# A nanobody against a RelE/ParE family toxin

A phenylalanine juts from a largely helical face of the target, a type II toxin-antitoxin system RelE/ParE family toxin from Phenylobacterium, with aliphatic and charged side chains nearby. All structures and binding changes described here were predicted by computer, not measured.

The target sequence, possibly one domain of the protein: MKVLISGPAQSDLRAAFEFLREHNPRTAFAQMDDLLATIRGLEDLSARGRLGRIAGTRELVARTGHVIAYLLRADAVVILRIRHGRQDWPA

The starting nanobody: QVQLQESGGGLVQAGGSLRLSCAASGRIDSRLTMGWFRQAPGKEREFVTAIYWRDGSTNYADSVKGRFTISRDNAKNTAYLQMNSLKPEDTAVYYCAGLFTGRPRTSDYYLYWGQGTQVTVSS

In silico complex, binder last:
Amino acid sequence: MKVLISGPAQSDLRAAFEFLREHNPRTAFAQMDDLLATIRGLEDLSARGRLGRIAGTRELVARTGHVIAYLLRADAVVILRIRHGRQDWPA
Amino acid sequence: QVQLQESGGGLVQAGGSLRLSCAASGRIDSRLTMGWFRQAPGKEREFVTAIYWRDGSTNYADSVKGRFTISRDNAKNTAYLQMNSLKPEDTAVYYCAGLFTGRPRTSDYYLYWGQGTQVTVSS
């Protein structure tokens, strides 16, 4: 099952990476690699996330502390949003 | 924040050559990978080539190996794509993109994108 990253989720990834480079520069790249690897892992284990706060969605917590919100389509996993666990969802 | 700007696109006859440039500005890091993708009308965006900023190592799509060469100028924060032996099927909008981690052939990992430059190869 392929993984598709939505426009909003791509923006979330960019914001997360820029935040990590600013505040945790030593570990920023390793954390980003881990987050991306977690997202790609949904190709094989698409149902591993818990049911999300929004009906029809699932959520997975990455080792980096990020919450990945996604939905399952017949042929794809669609990544909707990515947030750090200590922040509210962006509007 | 990183900004990317392409230049050098245009119209060229088959068998001809073009050189594209991608200038990077903002928070540039030696771990940058700078890549080129292209998209023809009605087709999916495809990987063309990438260069790792730190060591200059390169990655090429099979369809362009031997014809295209990517290079860099660290002093100008600019990557160049030399396109030789151009074919009509090379006609596309060429996008420069930036990646700091992940897989260079997968467009989803590129977080920074230029606006694109049109390359048209006439028969």

Numbering runs sequentially along each chain, without an antibody scheme. In the starting model, the binder's Asp29 and Arg31 in CDR1 and Phe100 in CDR3 gathered around that phenylalanine, target Phe29. Further along CDR3, Leu111 and Tyr112 lay against target Arg14. Each variant was built on the running best, initially this design, and compared with it. All substitutions were in the binder.

## 1. R31N

The R31N substitution compromised predicted affinity. Arg31 in CDR1 had rested on target Phe29, and with asparagine there was no reliable model of the complex. Arginine's long chain and flat guanidinium can lie along an aromatic ring, which the shorter amide probably could not reach. Arg31 was kept.

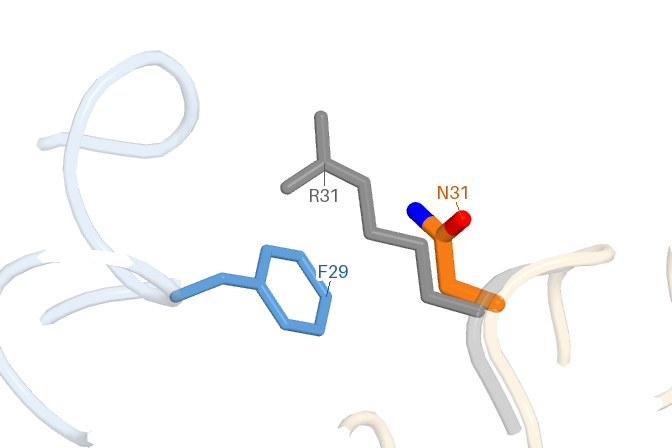
R31N beside target Phe29, with the variant overlaid on the earlier pose, the old side chain gray, the new one orange and target residues blue. Dashes in these pictures mark polar contacts in a single prediction; only those that persist from model to model count as bonds in the text.

## 2. G102S/S107G/D108W

For G102S/S107G/D108W, the prediction was greatly enhanced binding. In CDR3, Asp108 had touched only target Ile5, whereas Trp108 spread across Val3, Ile5, Ile39 and Arg40, a mostly nonpolar patch better suited to an indole than a carboxylate. Unlike the glycine it replaced, Ser102 engaged the target, touching Phe29 and hydrogen-bonding to Asp33 through backbone and side chain. Position 107 made no lasting contact either way.

Binder Leu99 also reached target Leu36, while Thr101 lost its hold on Asp33. The substitutions could not be credited separately, and all three entered the running best.

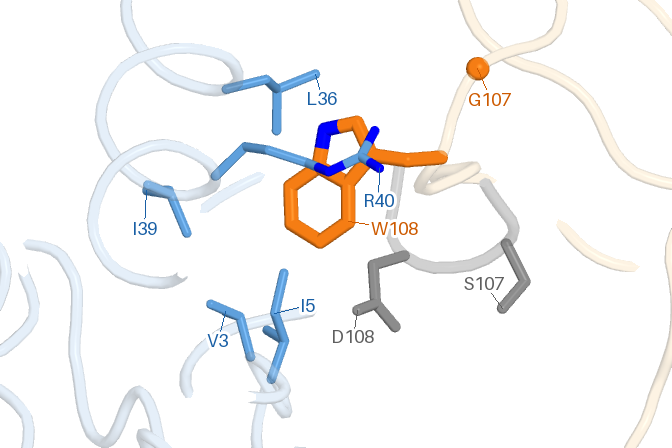
D108W and S107G with target Val3, Ile5, Leu36, Ile39 and Arg40, the old binder overlaid on the new pose.

## 3. Y112Q

The predicted effect of Y112Q was much weaker binding. Tyr112, at the end of CDR3, had packed against target Arg14 and hydrogen-bonded to Glu18. Glutamine did neither, and the binder docked differently. An amide can form hydrogen bonds, but it apparently could not replace a broad ring with a hydroxyl at its tip.

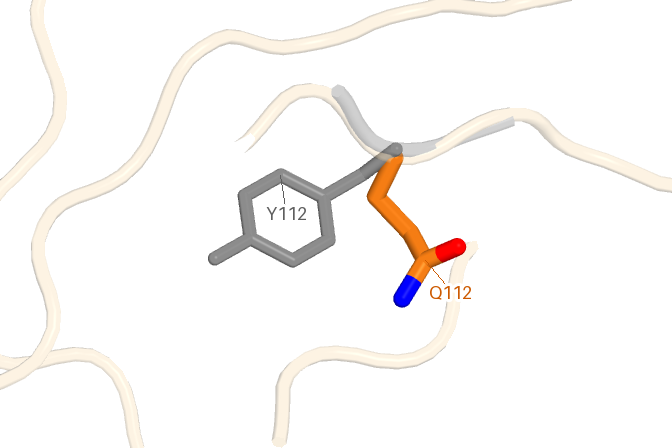
Y112Q, with the old binder overlaid on the new pose and no target residue near enough to draw.

## 4. F100W

With F100W, the complex was expected to be less stable. Tryptophan touched target Phe17 and Phe29 just as Phe100 had, but the neighboring binder residue Leu99 lost target Leu36. The larger ring may have displaced this part of CDR3 without finding a new partner.

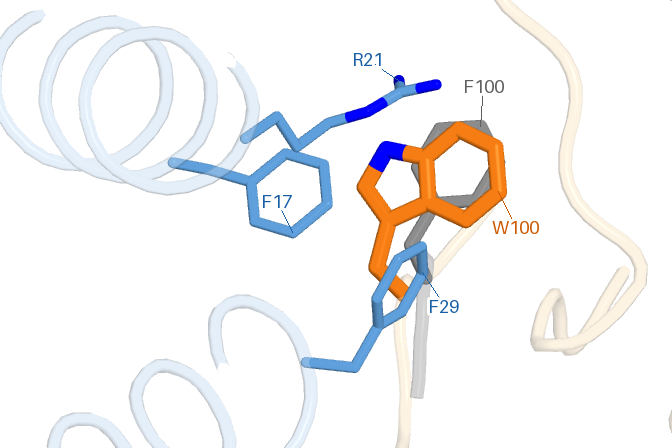
F100W among target Phe17, Arg21 and Phe29.

## 5. R31L/F100K

R31L/F100K gave a binder predicted to be far looser than the running best, with no dependable pose. Both original side chains had packed on target Phe29, and Phe100 also on Phe17. A charged lysine would be a poor partner for those rings, although the shortening at position 31 may have contributed too.

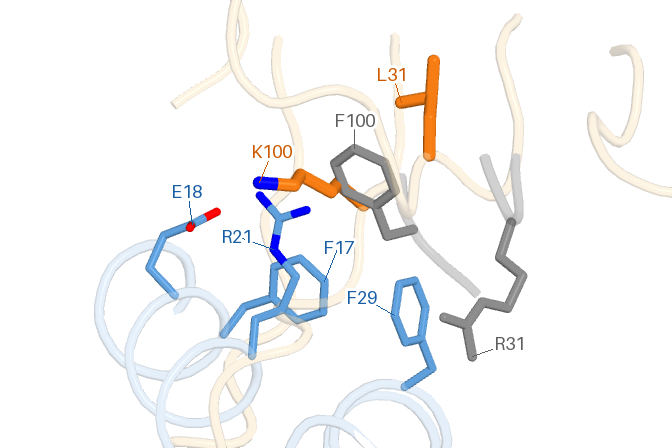
R31L and F100K near target Phe17, Glu18, Arg21 and Phe29, with the variant overlaid on the earlier pose.

## 6. Y112R

For the Y112R variant, computed binding deteriorated sharply, and the model settled on no convincing complex. Arginine might in principle have paired with target Glu18, tyrosine's hydrogen-bond partner. It would, however, have put positive charge where the ring had lain on target Arg14. As with glutamine, losing the ring and its hydroxyl seemed costly.

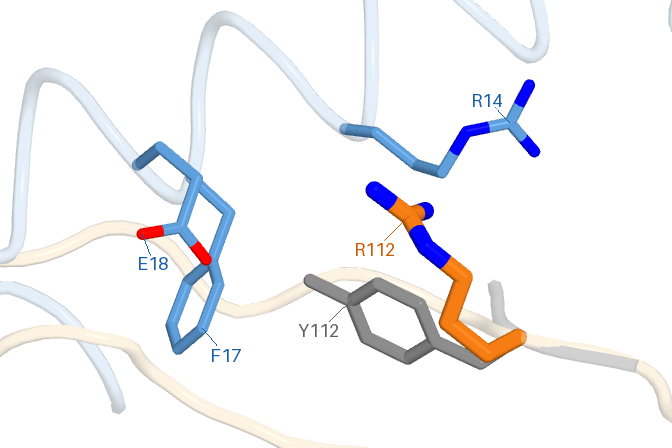
Y112R near target Arg14, Phe17 and Glu18, with the variant overlaid on the earlier pose.

## 7. T101Y/W108F

T101Y/W108F severely compromised predicted affinity. Thr101 had only grazed target Phe29 and Asp33, and tyrosine found no stable partner. Phe108 retained target Val3, Ile5 and Arg40 but lost Ile39, and the pose changed. Either added bulk at 101 or the smaller ring at 108 could have been responsible.

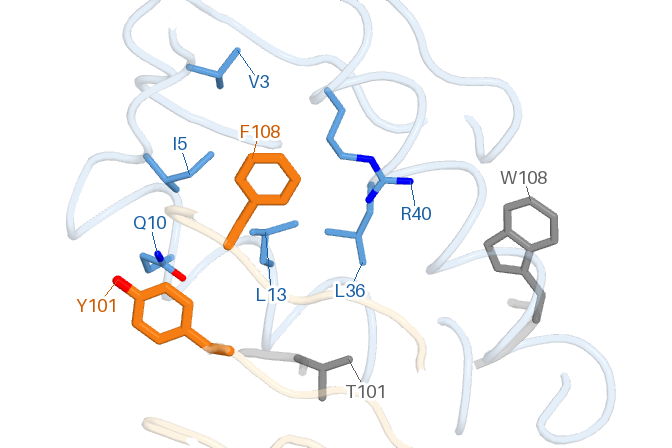
T101Y and W108F with target Val3, Ile5, Leu36 and Arg40 among the residues drawn, the old binder overlaid on the new pose.

## 8. Y109M/Y112T

For Y109M/Y112T, the prediction was greatly reduced binding. Tyr109 in CDR3 had covered target Ile5, Gln10 and Leu13; in an altered pose, methionine met Leu13, Arg14 and Met32. Thr112 lost tyrosine's contacts with target Arg14 and Glu18. Since replacing Tyr112 alone had already been damaging, the result said little about methionine.

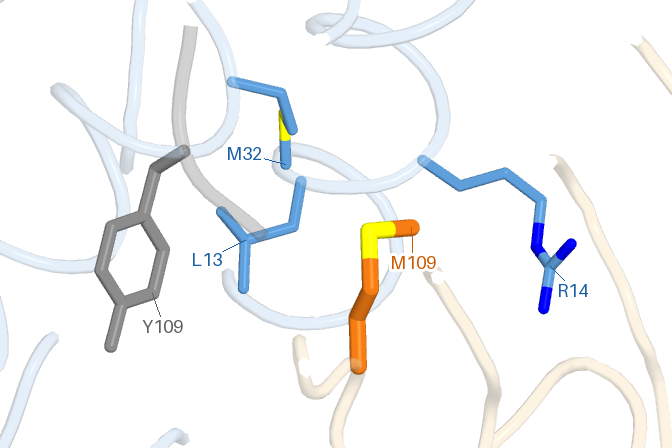
Y109M with target Leu13, Arg14 and Met32, the old binder overlaid on the new pose.

## 9. R27V

The predicted effect of R27V was weaker binding. In the running best, Arg27 of CDR1 formed a salt bridge with target Glu22, and it packed on target Arg21 and made a backbone hydrogen bond to it. Valine kept none of this, although binder Ile28 picked up Arg21. Those interactions apparently outweighed any repulsion between the two arginines.

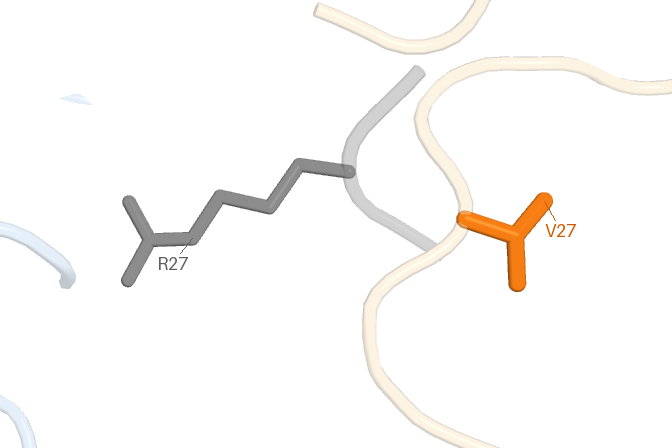
R27V, with the old binder overlaid on the new pose and no target residue within drawing range.

## 10. W108P/L111E

With W108P/L111E, the complex was expected to be far less stable, and no reliable pose emerged. Proline removed the indole from the target patch around Ile39. Glutamate put a charge where Leu111 had packed on target Leu13 and Arg14, with a backbone hydrogen bond to the latter. Both changes plausibly sacrificed nonpolar packing by CDR3.

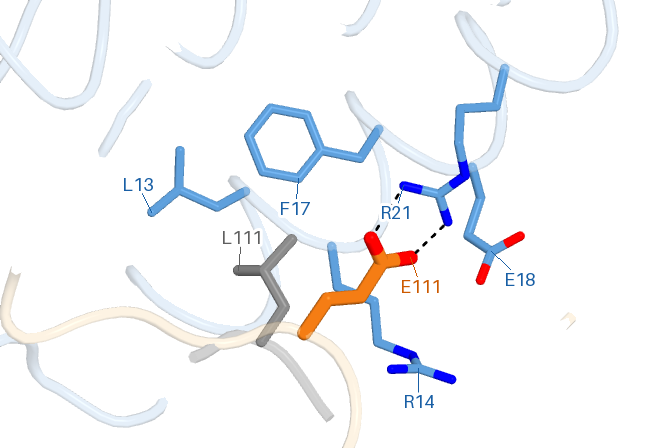
L111E among target Leu13, Arg14, Phe17, Glu18 and Arg21.

## 11. Y109W/Y112L

Y109W/Y112L gave a binder modelled as much looser than the running best. In a different pose, Trp109 left target Ile5, hydrogen-bonded to Gln10 and packed on Leu13, Arg14, Phe17, Met32 and Leu36. Leu112 held neither target Arg14 nor Glu18. Broader contact at one position did not rescue a variant lacking Tyr112.

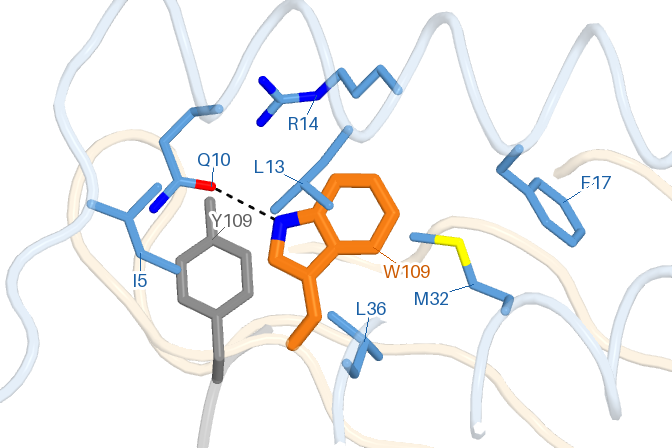
Y109W with target Gln10, Leu13, Arg14, Phe17, Met32 and Leu36 among the residues drawn.

## 12. R27Q/R31V/L111Y

For the R27Q/R31V/L111Y variant, predicted binding deteriorated greatly. Glutamine lacked the charge to pair with target Glu22, valine shortened the side chain facing Phe29, and tyrosine added bulk beside Leu13 and Arg14. Without a trustworthy pose, these possible causes could not be separated.

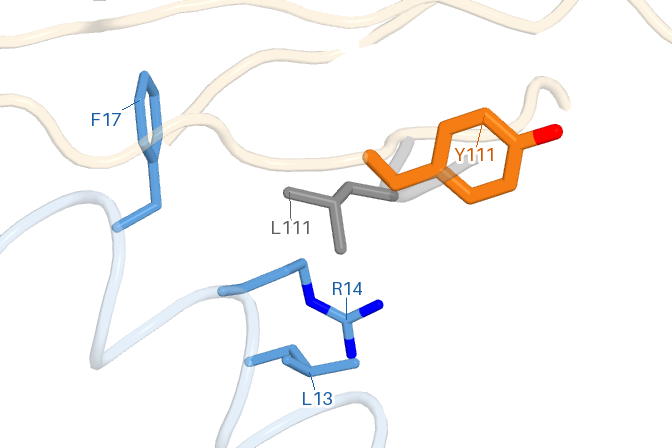
L111Y near target Leu13, Arg14 and Phe17, with the variant overlaid on the earlier pose.

## 13. R105P

The R105P substitution boosted predicted affinity. Neither arginine nor proline at this CDR3 position made lasting contact with the target, but the rest of the loop adjusted. Binder Thr101 regained its hydrogen bond to target Asp33, Arg103 packed on Asp33, and Trp108 reached target Leu36. Ser102 gave up its side-chain hydrogen bond to Asp33.

Proline restricts backbone rotation, so it may have favored a loop shape that fitted the target helix. Pro105 joined the running best.

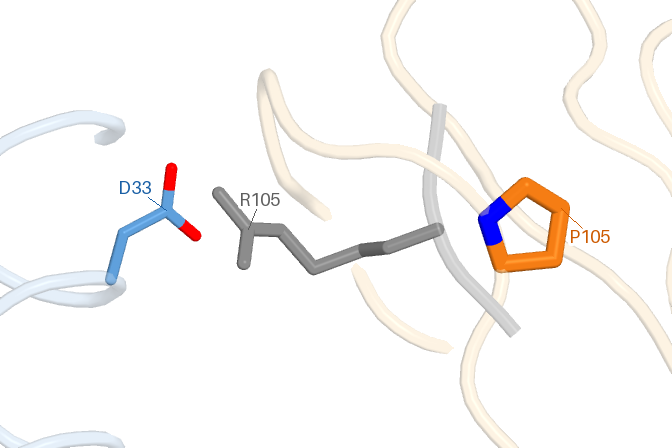
R105P with target Asp33.

## 14. W108V/L111Q

For W108V/L111Q, the prediction was sharply reduced binding. Trp108 had by then covered target Leu36, Ile39 and Arg40, none of which valine held. Leu111 had packed on target Leu13, Arg14, Phe17 and Met32, whereas glutamine kept only Phe17 and lost the backbone bond to Arg14.

Elsewhere, binder Ser102 gained contacts with target Phe29 and Asp33, but Thr101 and Arg103 lost theirs with Asp33, and Tyr109 traded target Gln10 for Val3. The lost nonpolar packing probably outweighed the gains.

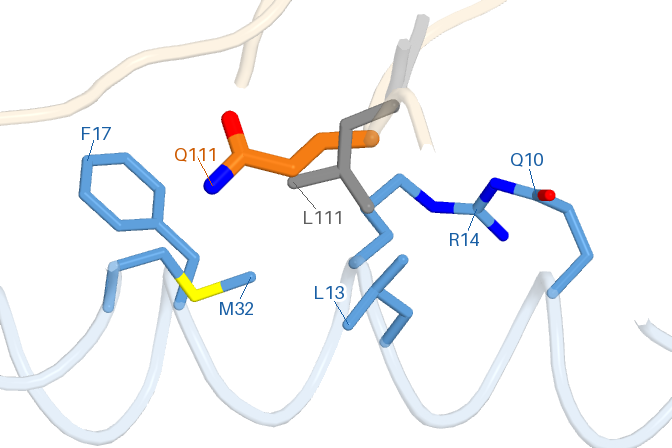
L111Q among target Gln10, Leu13, Arg14, Phe17 and Met32.

## 15. R31V/Y112K

The predicted effect of R31V/Y112K was far weaker binding. Val31 lost arginine's contact with target Phe29, Lys112 lost tyrosine's with Arg14 and Glu18, and the binder shifted. Lysine formed no lasting salt bridge to Glu18, a reminder that opposite charges need suitable geometry to pair.

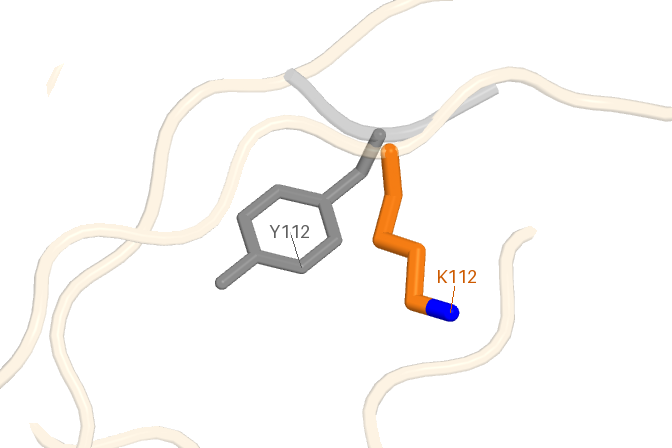
Y112K, with the old binder overlaid on the new pose and no target residue close enough to show.

## 16. S102G/W108I

With S102G/W108I, the complex was expected to be much less stable. Gly102 preserved the backbone hydrogen bond to target Asp33, but Ile108 lost Leu36, Ile39 and Arg40. The salt bridge from binder framework residue Glu44 to target Lys2 also disappeared, as did the packing of binder Arg103 on Asp33 and Tyr109 on Gln10. This suggested that position 108 needed size as well as hydrophobicity, though glycine may also have loosened the loop.

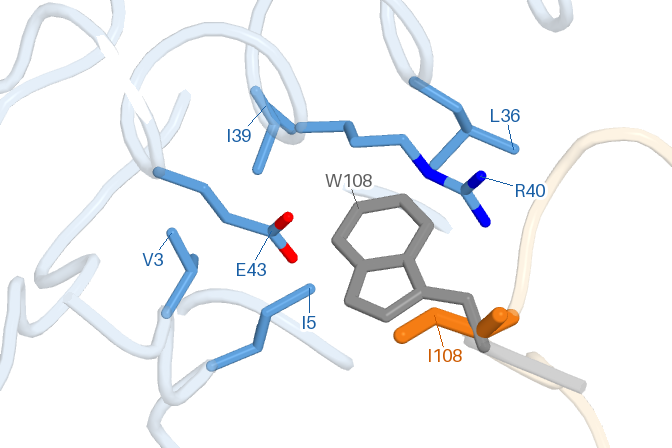
W108I with target Val3, Ile5, Leu36, Ile39, Arg40 and Glu43.

## 17. I28W/D29I

I28W/D29I gave a binder predicted to be tighter than the running best. Ile28 in CDR1 had made no consistent contact, whereas tryptophan packed on target Phe17, Arg21, Pro25 and Phe29, surfaces well suited to a broad, flat ring. Ile29 gave up the contact that aspartate had made with target Phe29. Binder Trp53 in CDR2 now reached that ring, and Ser102 recovered its side-chain bond to target Asp33.

Trp28 was the more obvious contributor, but it was not tested alone. Both substitutions were carried forward.

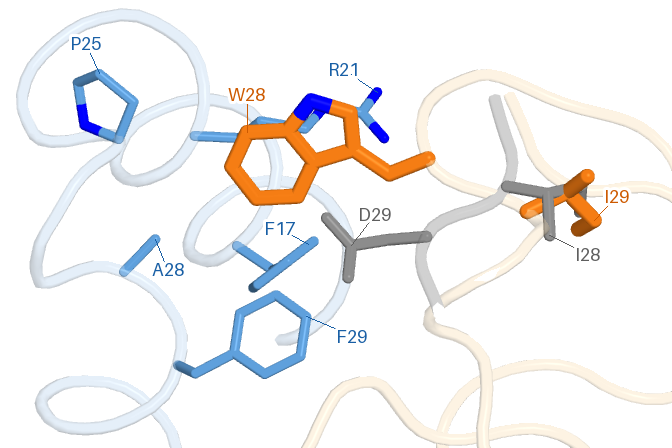
I28W and D29I with target Phe17, Arg21, Pro25, Ala28 and Phe29.

## 18. R27N/R31V/Y112F

For the R27N/R31V/Y112F variant, computed binding deteriorated severely, and no credible pose was found. Phenylalanine kept a ring for target Arg14 but lacked the hydroxyl for Glu18. The arginines facing target Glu22 and Phe29 were removed at the same time, so the hydroxyl's own value remained unresolved.

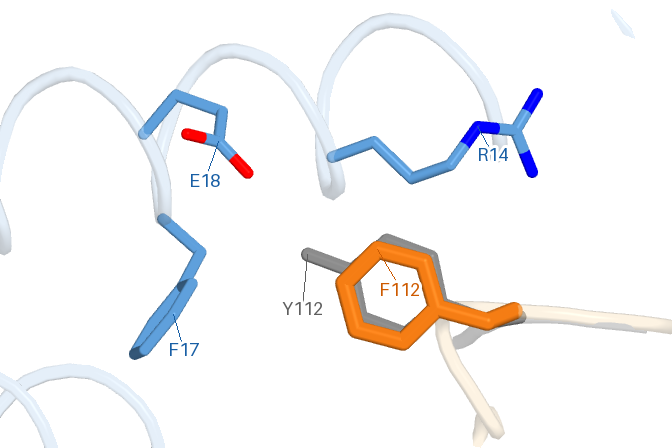
Y112F near target Arg14, Phe17 and Glu18, with the variant overlaid on the earlier pose.

## 19. F100N

The F100N substitution compromised predicted affinity. Asparagine still touched target Phe17 and Phe29, but binder Trp28 lost target Phe17 and Pro25. Phe100 may have supported Trp28 while packing on the target itself. Since tryptophan had also fared worse, phenylalanine's size and shape appeared to matter here.

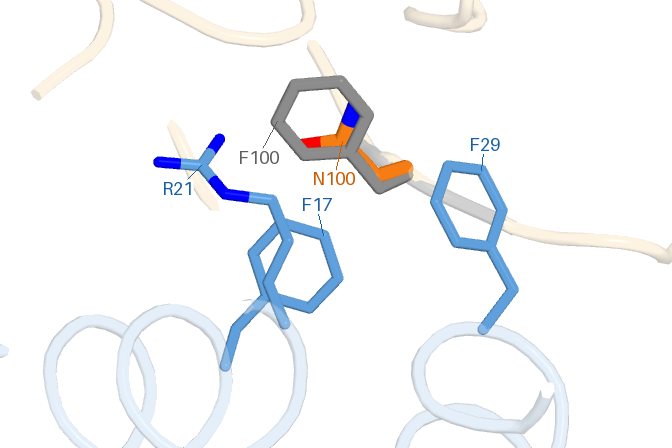
F100N among target Phe17, Arg21 and Phe29.

## What the target favored

The overall best was variant 17, which carried I28W/D29I/G102S/R105P/S107G/D108W. It had a confidently modelled interface and was predicted to bind far better than the starting nanobody.

Its sequence: QVQLQESGGGLVQAGGSLRLSCAASGRWISRLTMGWFRQAPGKEREFVTAIYWRDGSTNYADSVKGRFTISRDNAKNTAYLQMNSLKPEDTAVYYCAGLFTSRPPTGWYYLYWGQGTQVTVSS

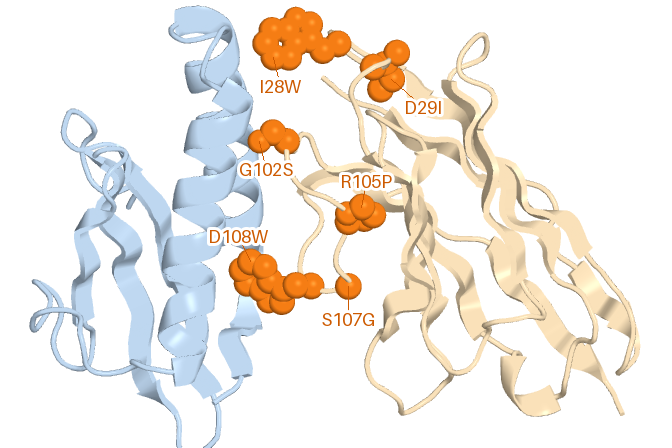
The whole final complex, with the target pale blue, the binder pale orange and side chains differing from the start as orange spheres.

The predictions favored aromatic packing around target Phe17 and Phe29, supplied by binder Trp28 and Phe100, with Arg31 and Trp53 also against Phe29. They favored a large indole at 108 over target Leu36, Ile39 and Arg40, and a nonpolar leucine at 111 against Leu13, Arg14, Phe17 and Met32, although neither position was changed alone. Between them, Tyr109 covered target Ile5, Gln10, Leu13 and Leu36. Tyr112, pairing a ring on target Arg14 with a hydrogen bond to Glu18, was preferred over every replacement tried.

Polar groups completed the modelled interface. Binder Thr101 and Ser102 hydrogen-bonded to target Asp33, while Arg103 paired with Asp33 and Asp34, Arg27 with Glu22, and Glu44 with Lys2. Proline was favored at 105, probably for its effect on loop shape.

The predictions argued against shortening Arg27 or Arg31, enlarging Phe100 or making it polar, and replacing Tyr112. Variants that shrank Trp108 or put a polar group at 111 also fared poorly.